# Editing a nanobody against an Acinetobacter PepSY protein

A glutamine on one of the target's helices sat in the middle of this binding site, ringed by nanobody side chains. The target was a PepSY domain-containing protein from Acinetobacter, possibly just one domain of it, and the binder was a 114-residue nanobody. All the structures and binding effects here came from computation, and none was measured.

Target sequence: MKFNIKKILTFLTLAISLAFFSNYMTNRDYKKNEKNIAQIFQQDTELHEKYGTIENYKLRKSGWYSGDSQEHTPYYYYHFYIKGNLKDGVIELKTYENQEKYAIKYIQ

Starting nanobody: QVQLQESGGGLVQAGGSLRLSCAASGSDFSDDVFGWYRQAPGKQREFVAISSATSTNYAGSVKGRFTISRDNAKNTVYLQMNSLEPEDTAVYYCNVAEDSTFYWGQGTQVTVSA

Structure prediction before any mutation:
């Protein structure tokens, strides 16, 4: 007895479509802020001292955080893999609504 | 792919001026953030100037002497360098970040003699 190949293909197609949509939405959110993030990475002195000449960076995770009892201001957060000529590493970038403030935490 | 070509470097006496050009191809020029960096012998590459669509910023050591500008019609970024000092001697690099990748030109040598 054969399984219903049409039903199996439908589930696979749905799973692939959902994965593509999720990846697309993450990239769209990043793309909205991409230029500001690029500007931060181009001019931040400590980042360049640590990694040297940056070759590329890859977004690994992003999100929105509404804050907690210690921090009332909401922020966006991004985890980047940084590839530099001196060193590679992972950072967390926080940006705020006013776009003037940001913070970099070196994870690895 | 994005390609950057610097030109305009050379030898100049202290107090003189030079204008560097960076011709860009393959970028979304009007929306991209362009920068100028420099690297003196034995030192790490350092930030000089940056131009976004809406703002510019300069390293403190060049502010008031250097001016970054762009010509969107020619896809070209410029660095006007005035009141040059021997400490400005370096290879100057144009850069752009696109698709999370930093693209660099080959560099152009600027030498300022006393």
């Amino acid at each position: 007895m054969k399984f219903n190949i049409k039903k199996i293909l439908t589930f696979l197609t749905l799973a692939i479509s959902l994965a593509f949509f999720s990846n697309y939405m993450t990239n769209r959110d990043y793309k909205k802020n991409e230029k500001n993030i690029a500007q931060i990475f181009q001019q931040d002195t400590e980042l360049h001292e640590k990694y040297g000449t940056i070759e590329n960076y890859k977004l690994r995770k992003s999100g929105w955080y509404s804050g907690d009892s210690q921090e009332h201001t909401p922020y966006y957060y991004y985890h980047f893999y940084i590839k530099g000529n001196l060193k590679d590493g992972v950072i967390e970038l926080k940006t705020y609504e006013n776009q003037e403030k940001y913070a970099i935490k070196y994870i690895q | 792919q994005v390609q950057l070509q610097e030109s305009g470097g050379g030898l100049v006496q202290a107090g003189g001026s030079l204008r560097l050009s960076c011709a860009a191809s393959g970028s979304d020029f009007s929306d991209d953030v362009f920068g100028w960096y420099r690297q003196a012998p034995g030192k790490q590459r350092e930030f000089v100037a940056i131009s976004s669509a809406t703002s510019t910023n300069y390293a403190g050591s060049v502010k008031g002497r250097f001016t970054i500008s762009r010509d969107n019609a020619k896809n070209t970024v410029y660095l006007q360098m005035n009141s040059l000092e021997p400490e400005d001697t370096a290879v100057y690099y144009c850069n752009v970040a696109e698709d999370s990748t930093f693209y660099w030109g080959q560099g152009t040598q600027v030498t300022v003699s006393a």

Residues are numbered sequentially along each chain, without an antibody numbering scheme, and every edit was to the nanobody.

That central glutamine was the target's Q42. In the starting model, the nanobody's V33, Y37, I50, N95 and F102 surrounded it, while CDR3 ran alongside a target strand, pairing backbones at E55 and Y57. Each mutant was made from the best design so far and compared with it.

## 1. Positions 50 and 99

The first mutant combined I to L at position 50 with D to Y at position 99, and was a poorer predicted binder. I50, in CDR2, had rested against the target's Q39 and Q42, and D99, in CDR3, had sat near a like charge, the target's E34. Removing that repulsion might have helped, but the model could not place the mutant reliably, leaving the cause unclear.

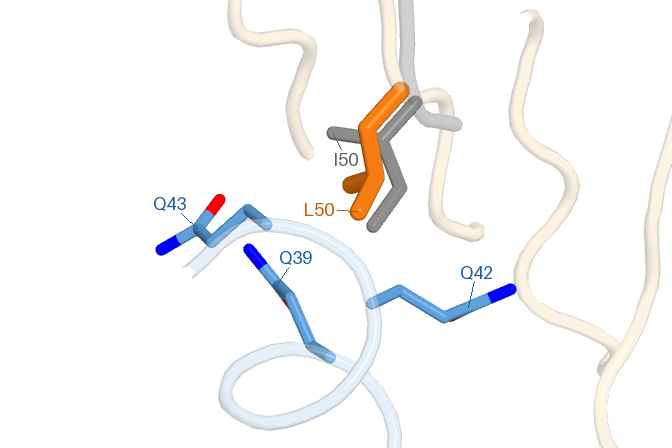
I to L at position 50 beside the target's Q39, Q42 and Q43, with the old side chain gray, the new one orange and target residues blue. Each close-up shows one of several predicted models, with close polar atoms joined by dashes; a bond that most other predictions lack is treated as absent in the text.

## 2. Positions 33 and 50

V to T at position 33, together with I to Y at position 50, was predicted to be deleterious. Both original side chains had lain against the target's Q39 and Q42, and no trustworthy complex emerged without them. Threonine adds polarity and tyrosine adds bulk, so either could have disturbed that fit.

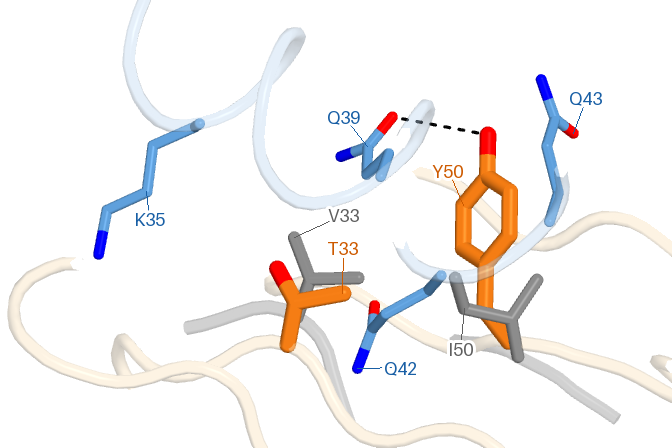
V to T at position 33 and I to Y at position 50, with the target's K35, Q39, Q42 and Q43.

## 3. Positions 33 and 34

With V to P at position 33 and F to I at position 34, both in CDR1, the nanobody was more likely to bind, by the model. P33 kept valine's contacts with the target's Q39 and Q42, including the backbone hydrogen bond to Q42, and also reached A38. Position 34 only grazed Q42 before and after.

The nanobody's S52 and N95 gained hydrogen bonds to the target's Q39 and Q42 respectively, while CDR3 and W104 gave up some contact around the strand. Proline may have stiffened the loop usefully, though its share could not be separated from isoleucine's. Both edits were carried forward.

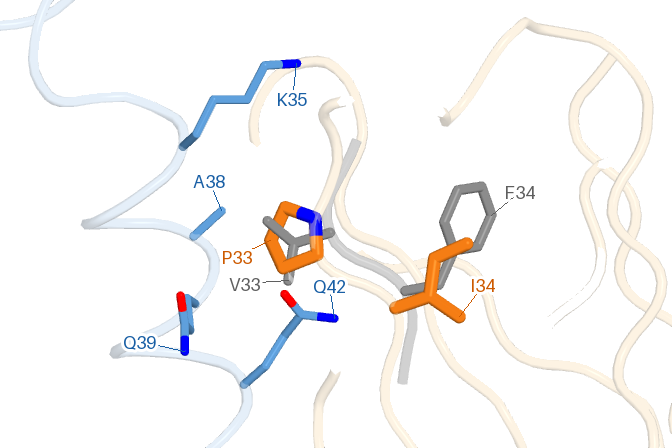
V to P at position 33 and F to I at position 34, with the target's K35, A38, Q39 and Q42.

## 4. Positions 100 and 102

Changing S to R at position 100 and F to I at position 102 gave a poorer predicted binder. Both CDR3 residues kept their backbone bonds to the target strand. R100 leaned against the target's Y30, where serine had made a hydrogen bond. I102 touched the same target residues as phenylalanine (F41, Q42, I54 and Y57), but may have filled the space less well.

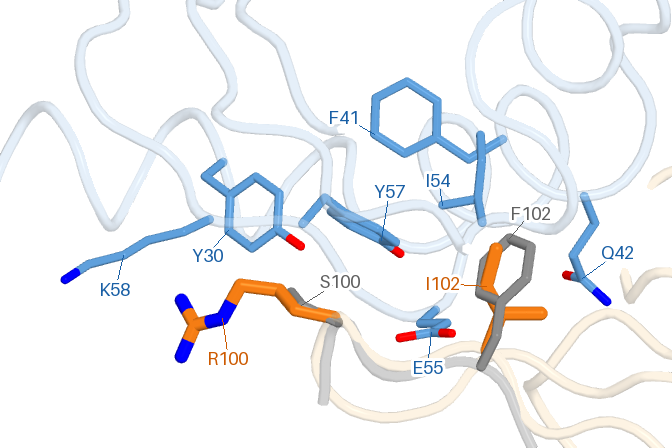
S to R at position 100 and F to I at position 102, with the target's Y30, F41, Q42, I54, E55, Y57 and K58.

## 5. Positions 35 and 96

G to L at position 35 and V to I at position 96 were predicted to be strongly deleterious as a pair. Both original residues had only skimmed the target's Q42, and the mutant had no dependable binding geometry. The added bulk may have crowded the interface or the nanobody's own fold.

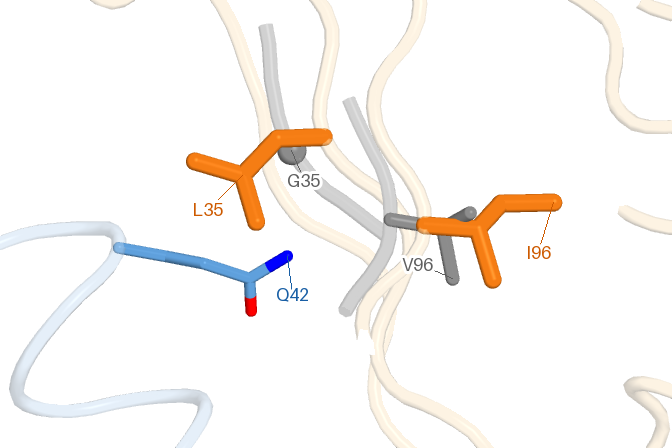
G to L at position 35 and V to I at position 96, with the target's Q42.

## 6. Positions 30 and 53

Next came S to E at position 30 in CDR1 and A to K at position 53 in CDR2, which together were predicted to be beneficial. Neither position touched the target consistently, before or after. The nanobody's A97 newly met the target's Q42, but the contacts did not really explain the gain. This mutant became the best design so far.

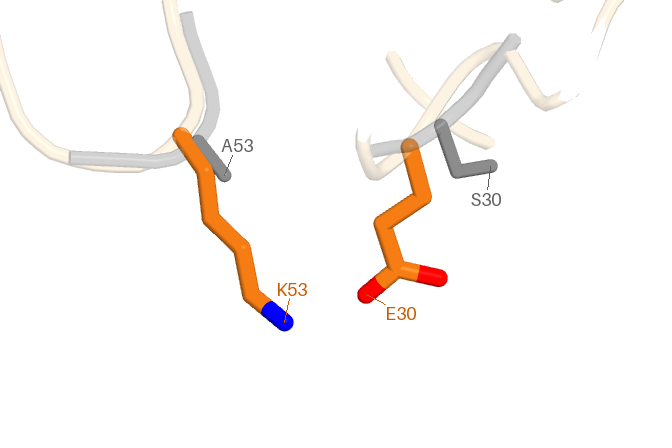
S to E at position 30 and A to K at position 53, with no target residue near enough to draw.

## 7. Positions 33 and 97

P to I at position 33, paired with A to P at position 97, made a much poorer predicted binder. I33 touched the target's K35, Q39 and Q42 but no longer A38, which P97 now reached. The nanobody lost D32's salt bridge to K35, Y37's hydrogen bond to H48 and S52's to Q39. The new packing seems to have come at the expense of polar contacts.

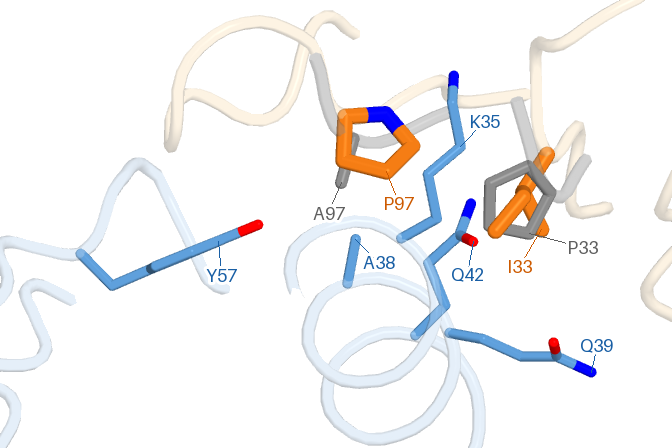
P to I at position 33 and A to P at position 97, with the target's K35, A38, Q39, Q42 and Y57.

## 8. Positions 32 and 101

The model rated D to L at position 32 plus T to K at position 101 less likely to bind. Leucine still touched the target's K35 but could not replace aspartate's salt bridge. The nanobody's neighboring D31 formed one instead, perhaps an imperfect substitute. K101, like threonine, only brushed the target strand.

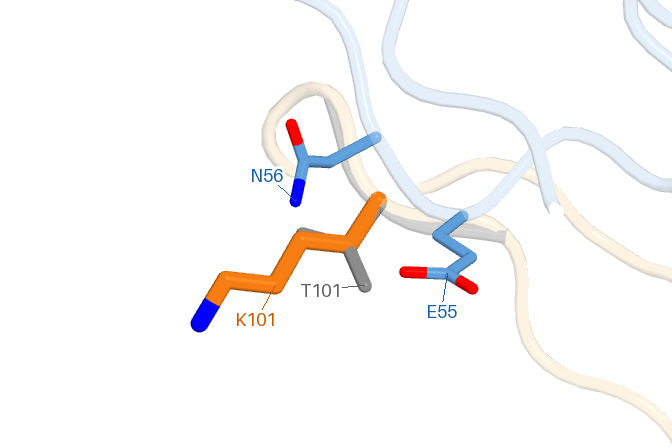
T to K at position 101, with the target's E55 and N56.

## 9. Positions 55 and 100

A much poorer predicted binder came from S to G at position 55 and S to T at position 100. Glycine had no side chain to keep the nanobody's hydrogen bond from CDR2 to the target's Q39. T100 held on to the target's Y57 but lost Y30, and the nanobody's A97 slipped off Q42. Losses at both ends of the site plausibly added up.

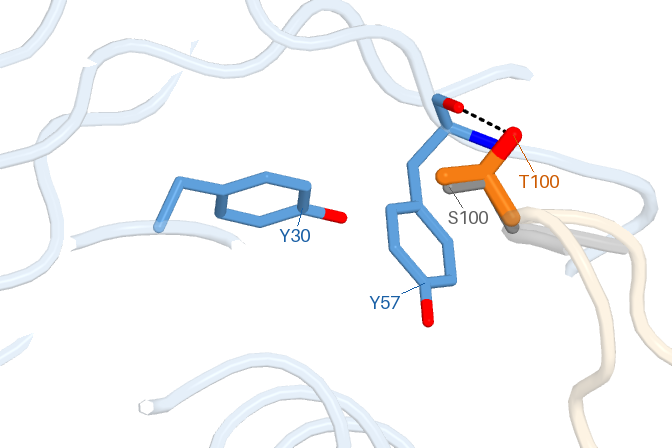
S to T at position 100, with the target's Y30 and Y57.

## 10. Positions 97 and 100

A to V at position 97 with S to K at position 100 produced a better predicted binder. Alanine had touched only the target's Q42, whereas valine also reached A38 and Y57, spanning helix and strand. K100 kept the backbone pairing with Y57 and lay against the target's Y30 and Y57, as lysine's long carbon chain can with aromatic rings. The nanobody's Y37 lost its hydrogen bond to H48.

Arginine had made similar contacts at position 100 in mutant 4, which makes valine's extra packing a tempting explanation, though neither edit was tested alone. Both were kept.

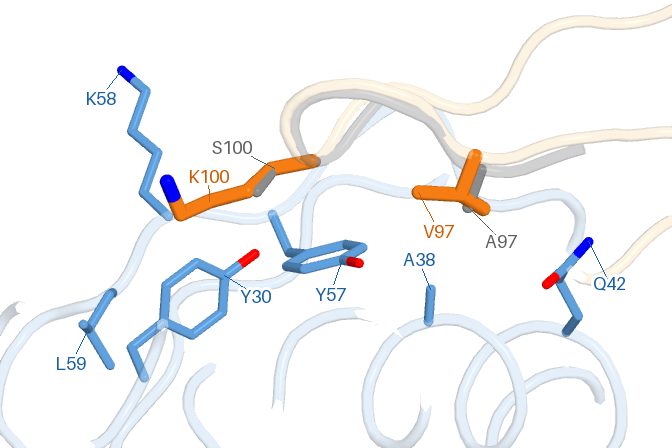
A to V at position 97 and S to K at position 100, with the target's Y30, A38, Q42, Y57, K58 and L59.

## 11. Positions 28 and 102

After D to W at position 28 and F to Y at position 102, the nanobody was far less likely to bind, by the model. No reliable complex was found. D28 had hardly touched the target's K35, while F102 had nestled among the target's F41, Q42, I54, E55 and Y57. That largely hydrophobic pocket may lack room for a hydroxyl, although the tryptophan could also have been responsible.

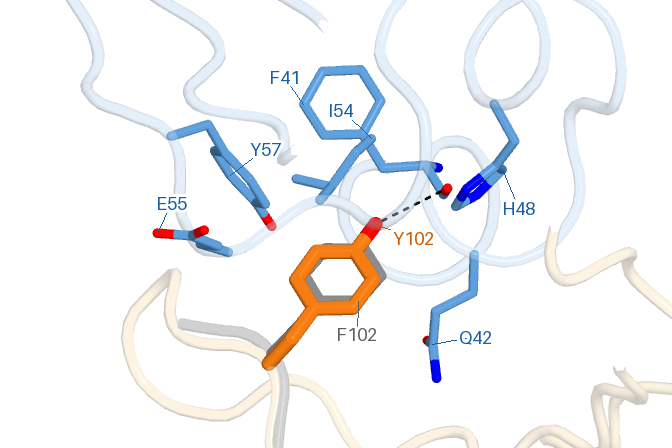
F to Y at position 102, with the target's F41, Q42, H48, I54, E55 and Y57.

## 12. Positions 34 and 101

I to V at position 34 alongside T to Y at position 101 was predicted to be highly deleterious. I34 had only grazed the target's Q42, and T101 its E55 and N56, yet the mutant could not be placed with confidence. Such light contacts did not account for the drop.

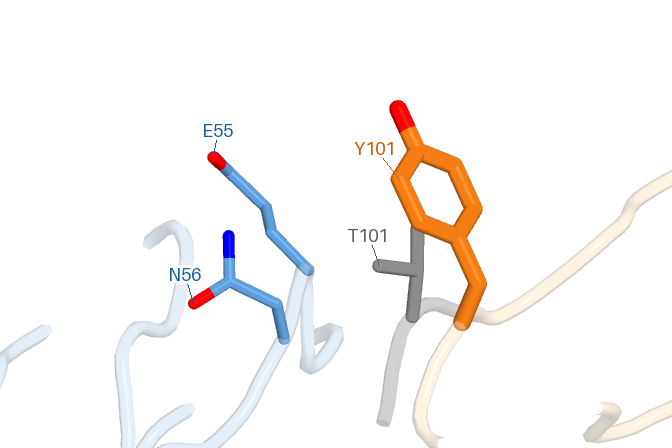
T to Y at position 101, laid onto the earlier design's pose, with the target's E55 and N56.

## 13. Positions 50 and 102

The mutant with I to Q at position 50 and F to R at position 102 was a far poorer predicted binder. It replaced two hydrophobic side chains flanking the target's Q42, and its binding geometry was uncertain. Burying polar or charged groups without partners is costly, which may be what happened here.

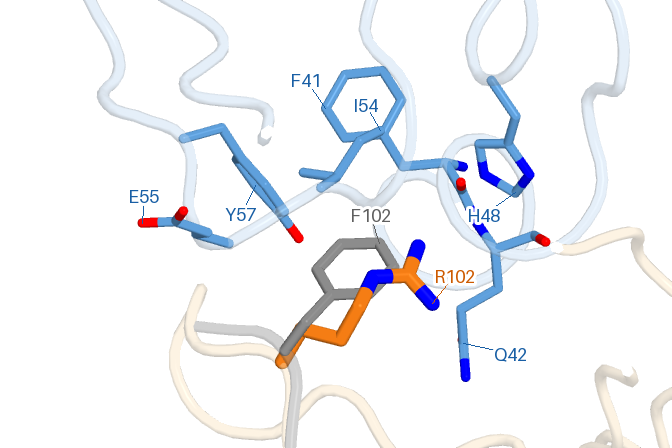
F to R at position 102, laid onto the earlier design's pose, with the target's F41, Q42, H48, I54, E55 and Y57.

## 14. Positions 31 and 55

D to E at position 31 and S to D at position 55 were predicted to be roughly neutral. E31 stayed at the fringe of the target's K35, and D55 preserved serine's hydrogen bond to the target's Q39. Either small polar side chain seemed able to serve there. The best design so far was unchanged.

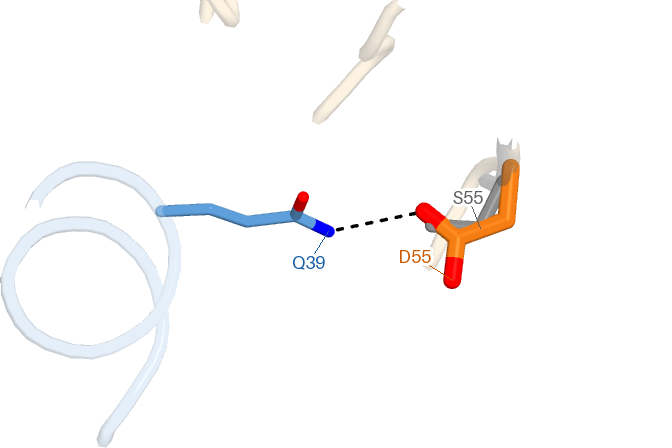
S to D at position 55, with the target's Q39.

## 15. Positions 95 and 102

Two leucine edits, N to L at position 95 and F to L at position 102, left the nanobody much less likely to bind, by the model. Leucine could supply neither N95's side-chain hydrogen bond to the target's Q42 nor F102's broad ring. Either loss might have mattered, and there was no credible complex to inspect.

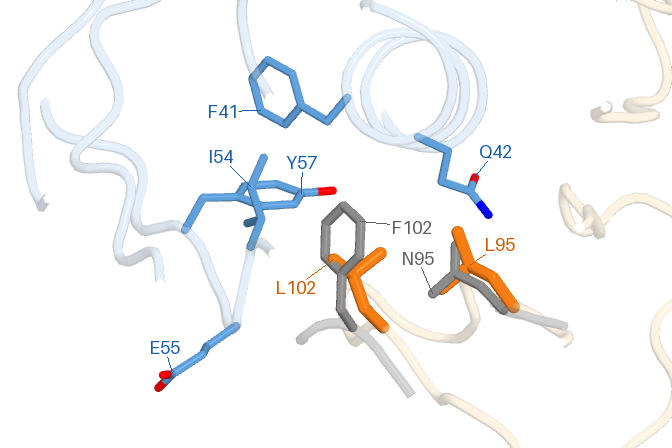
N to L at position 95 and F to L at position 102, laid onto the earlier design's pose, with the target's F41, Q42, I54, E55 and Y57.

## 16. Positions 32 and 95

Combining D to S at position 32 with N to I at position 95 was predicted to be severely deleterious. The edits removed the charge that paired with the target's K35 and the amide that bonded to its Q42. The model again settled on no clear arrangement, consistent with one or both acting as anchors.

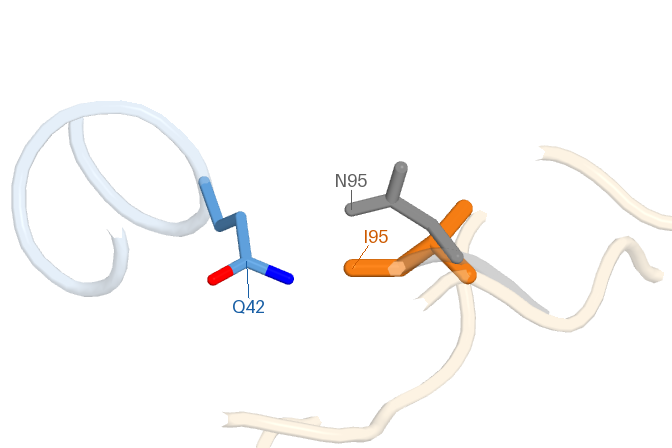
N to I at position 95, laid onto the earlier design's pose, with the target's Q42.

## 17. Positions 33 and 34

P to L at position 33 with I to F at position 34 made a much poorer predicted binder. L33 kept the backbone bond to the target's Q42 and extended to K35, while F34 only skimmed Q42. New hydrogen bonds formed elsewhere, but the nanobody's S52 and S55 both let go of the target's Q39. As in mutant 7, a larger residue at position 33 may have nudged CDR2 away.

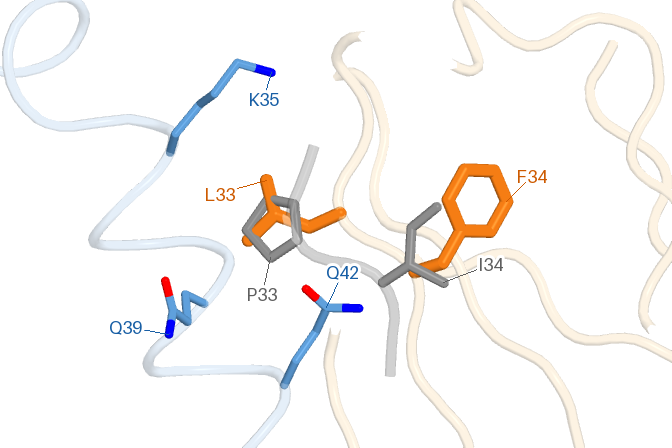
P to L at position 33 and I to F at position 34, with the target's K35, Q39 and Q42.

## 18. Positions 32 and 55

D to G at position 32 and S to R at position 55 were predicted to be deleterious together. Glycine gave up the salt bridge to the target's K35. Arginine left the target's Q39 to bond with its N36 and the backbone of its Q99, and the nanobody's P33 lost its backbone bond to Q42. The new contacts apparently did not make up for the old.

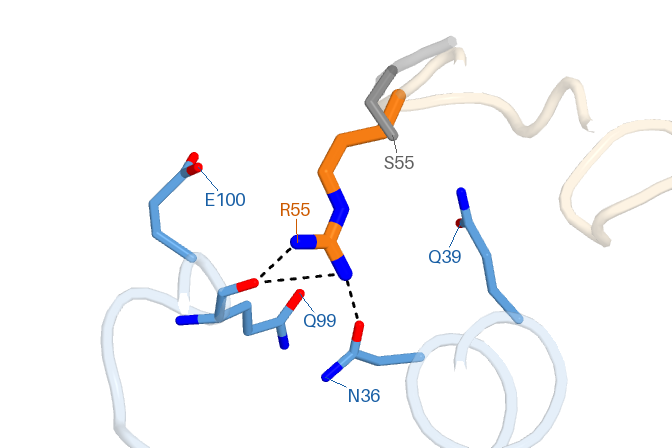
S to R at position 55, with the target's N36, Q39, Q99 and E100.

## The best design

Mutant 10 was the overall best, a far better predicted binder than the start, with a confidently modelled interface. It carried E30, P33, I34, K53, V97 and K100.

Final nanobody: QVQLQESGGGLVQAGGSLRLSCAASGSDFEDDPIGWYRQAPGKQREFVAISSKTSTNYAGSVKGRFTISRDNAKNTVYLQMNSLEPEDTAVYYCNVVEDKTFYWGQGTQVTVSA

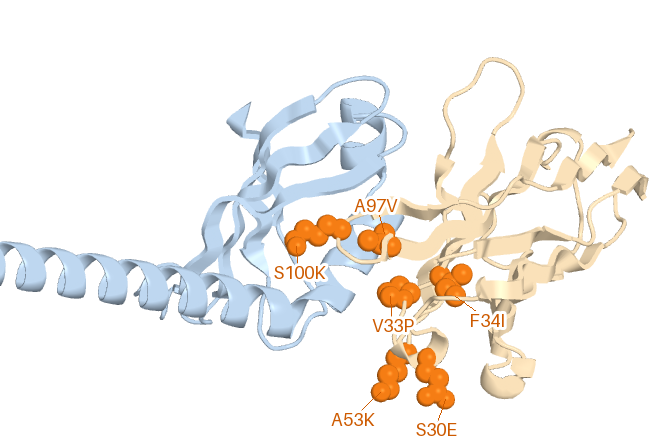
The whole final complex, with the target pale blue, the nanobody pale orange and side chains that differ from the start as orange spheres.

## What this target wants

The predictions favor a binder that encloses the target's Q42 and pairs its CDR3 backbone with the strand at E55 and Y57. Because edits came in pairs, each position's preference is an inference.

Around the target's Q39 and Q42, they favor compact P33, hydrophobic I50 and hydrogen-bonding N95, supported by the framework's Y37. Small polar side chains at nanobody positions 52 and 55 suit Q39, and an acid at position 32 suits the target's K35.

In CDR3, they favor V97 between helix and strand, K100 against the target's Y30 and Y57, and above all F102 in the pocket lined by the target's F41, I54 and Y57.

The predictions argue against larger side chains at position 33, hydrophobic ones at 95, and losing the charge at 32. Every mutant that replaced I50 or F102, even conservatively, was a poorer predicted binder. Lightly touching positions such as 34, 35, 96 and 101 should not be assumed free to change either.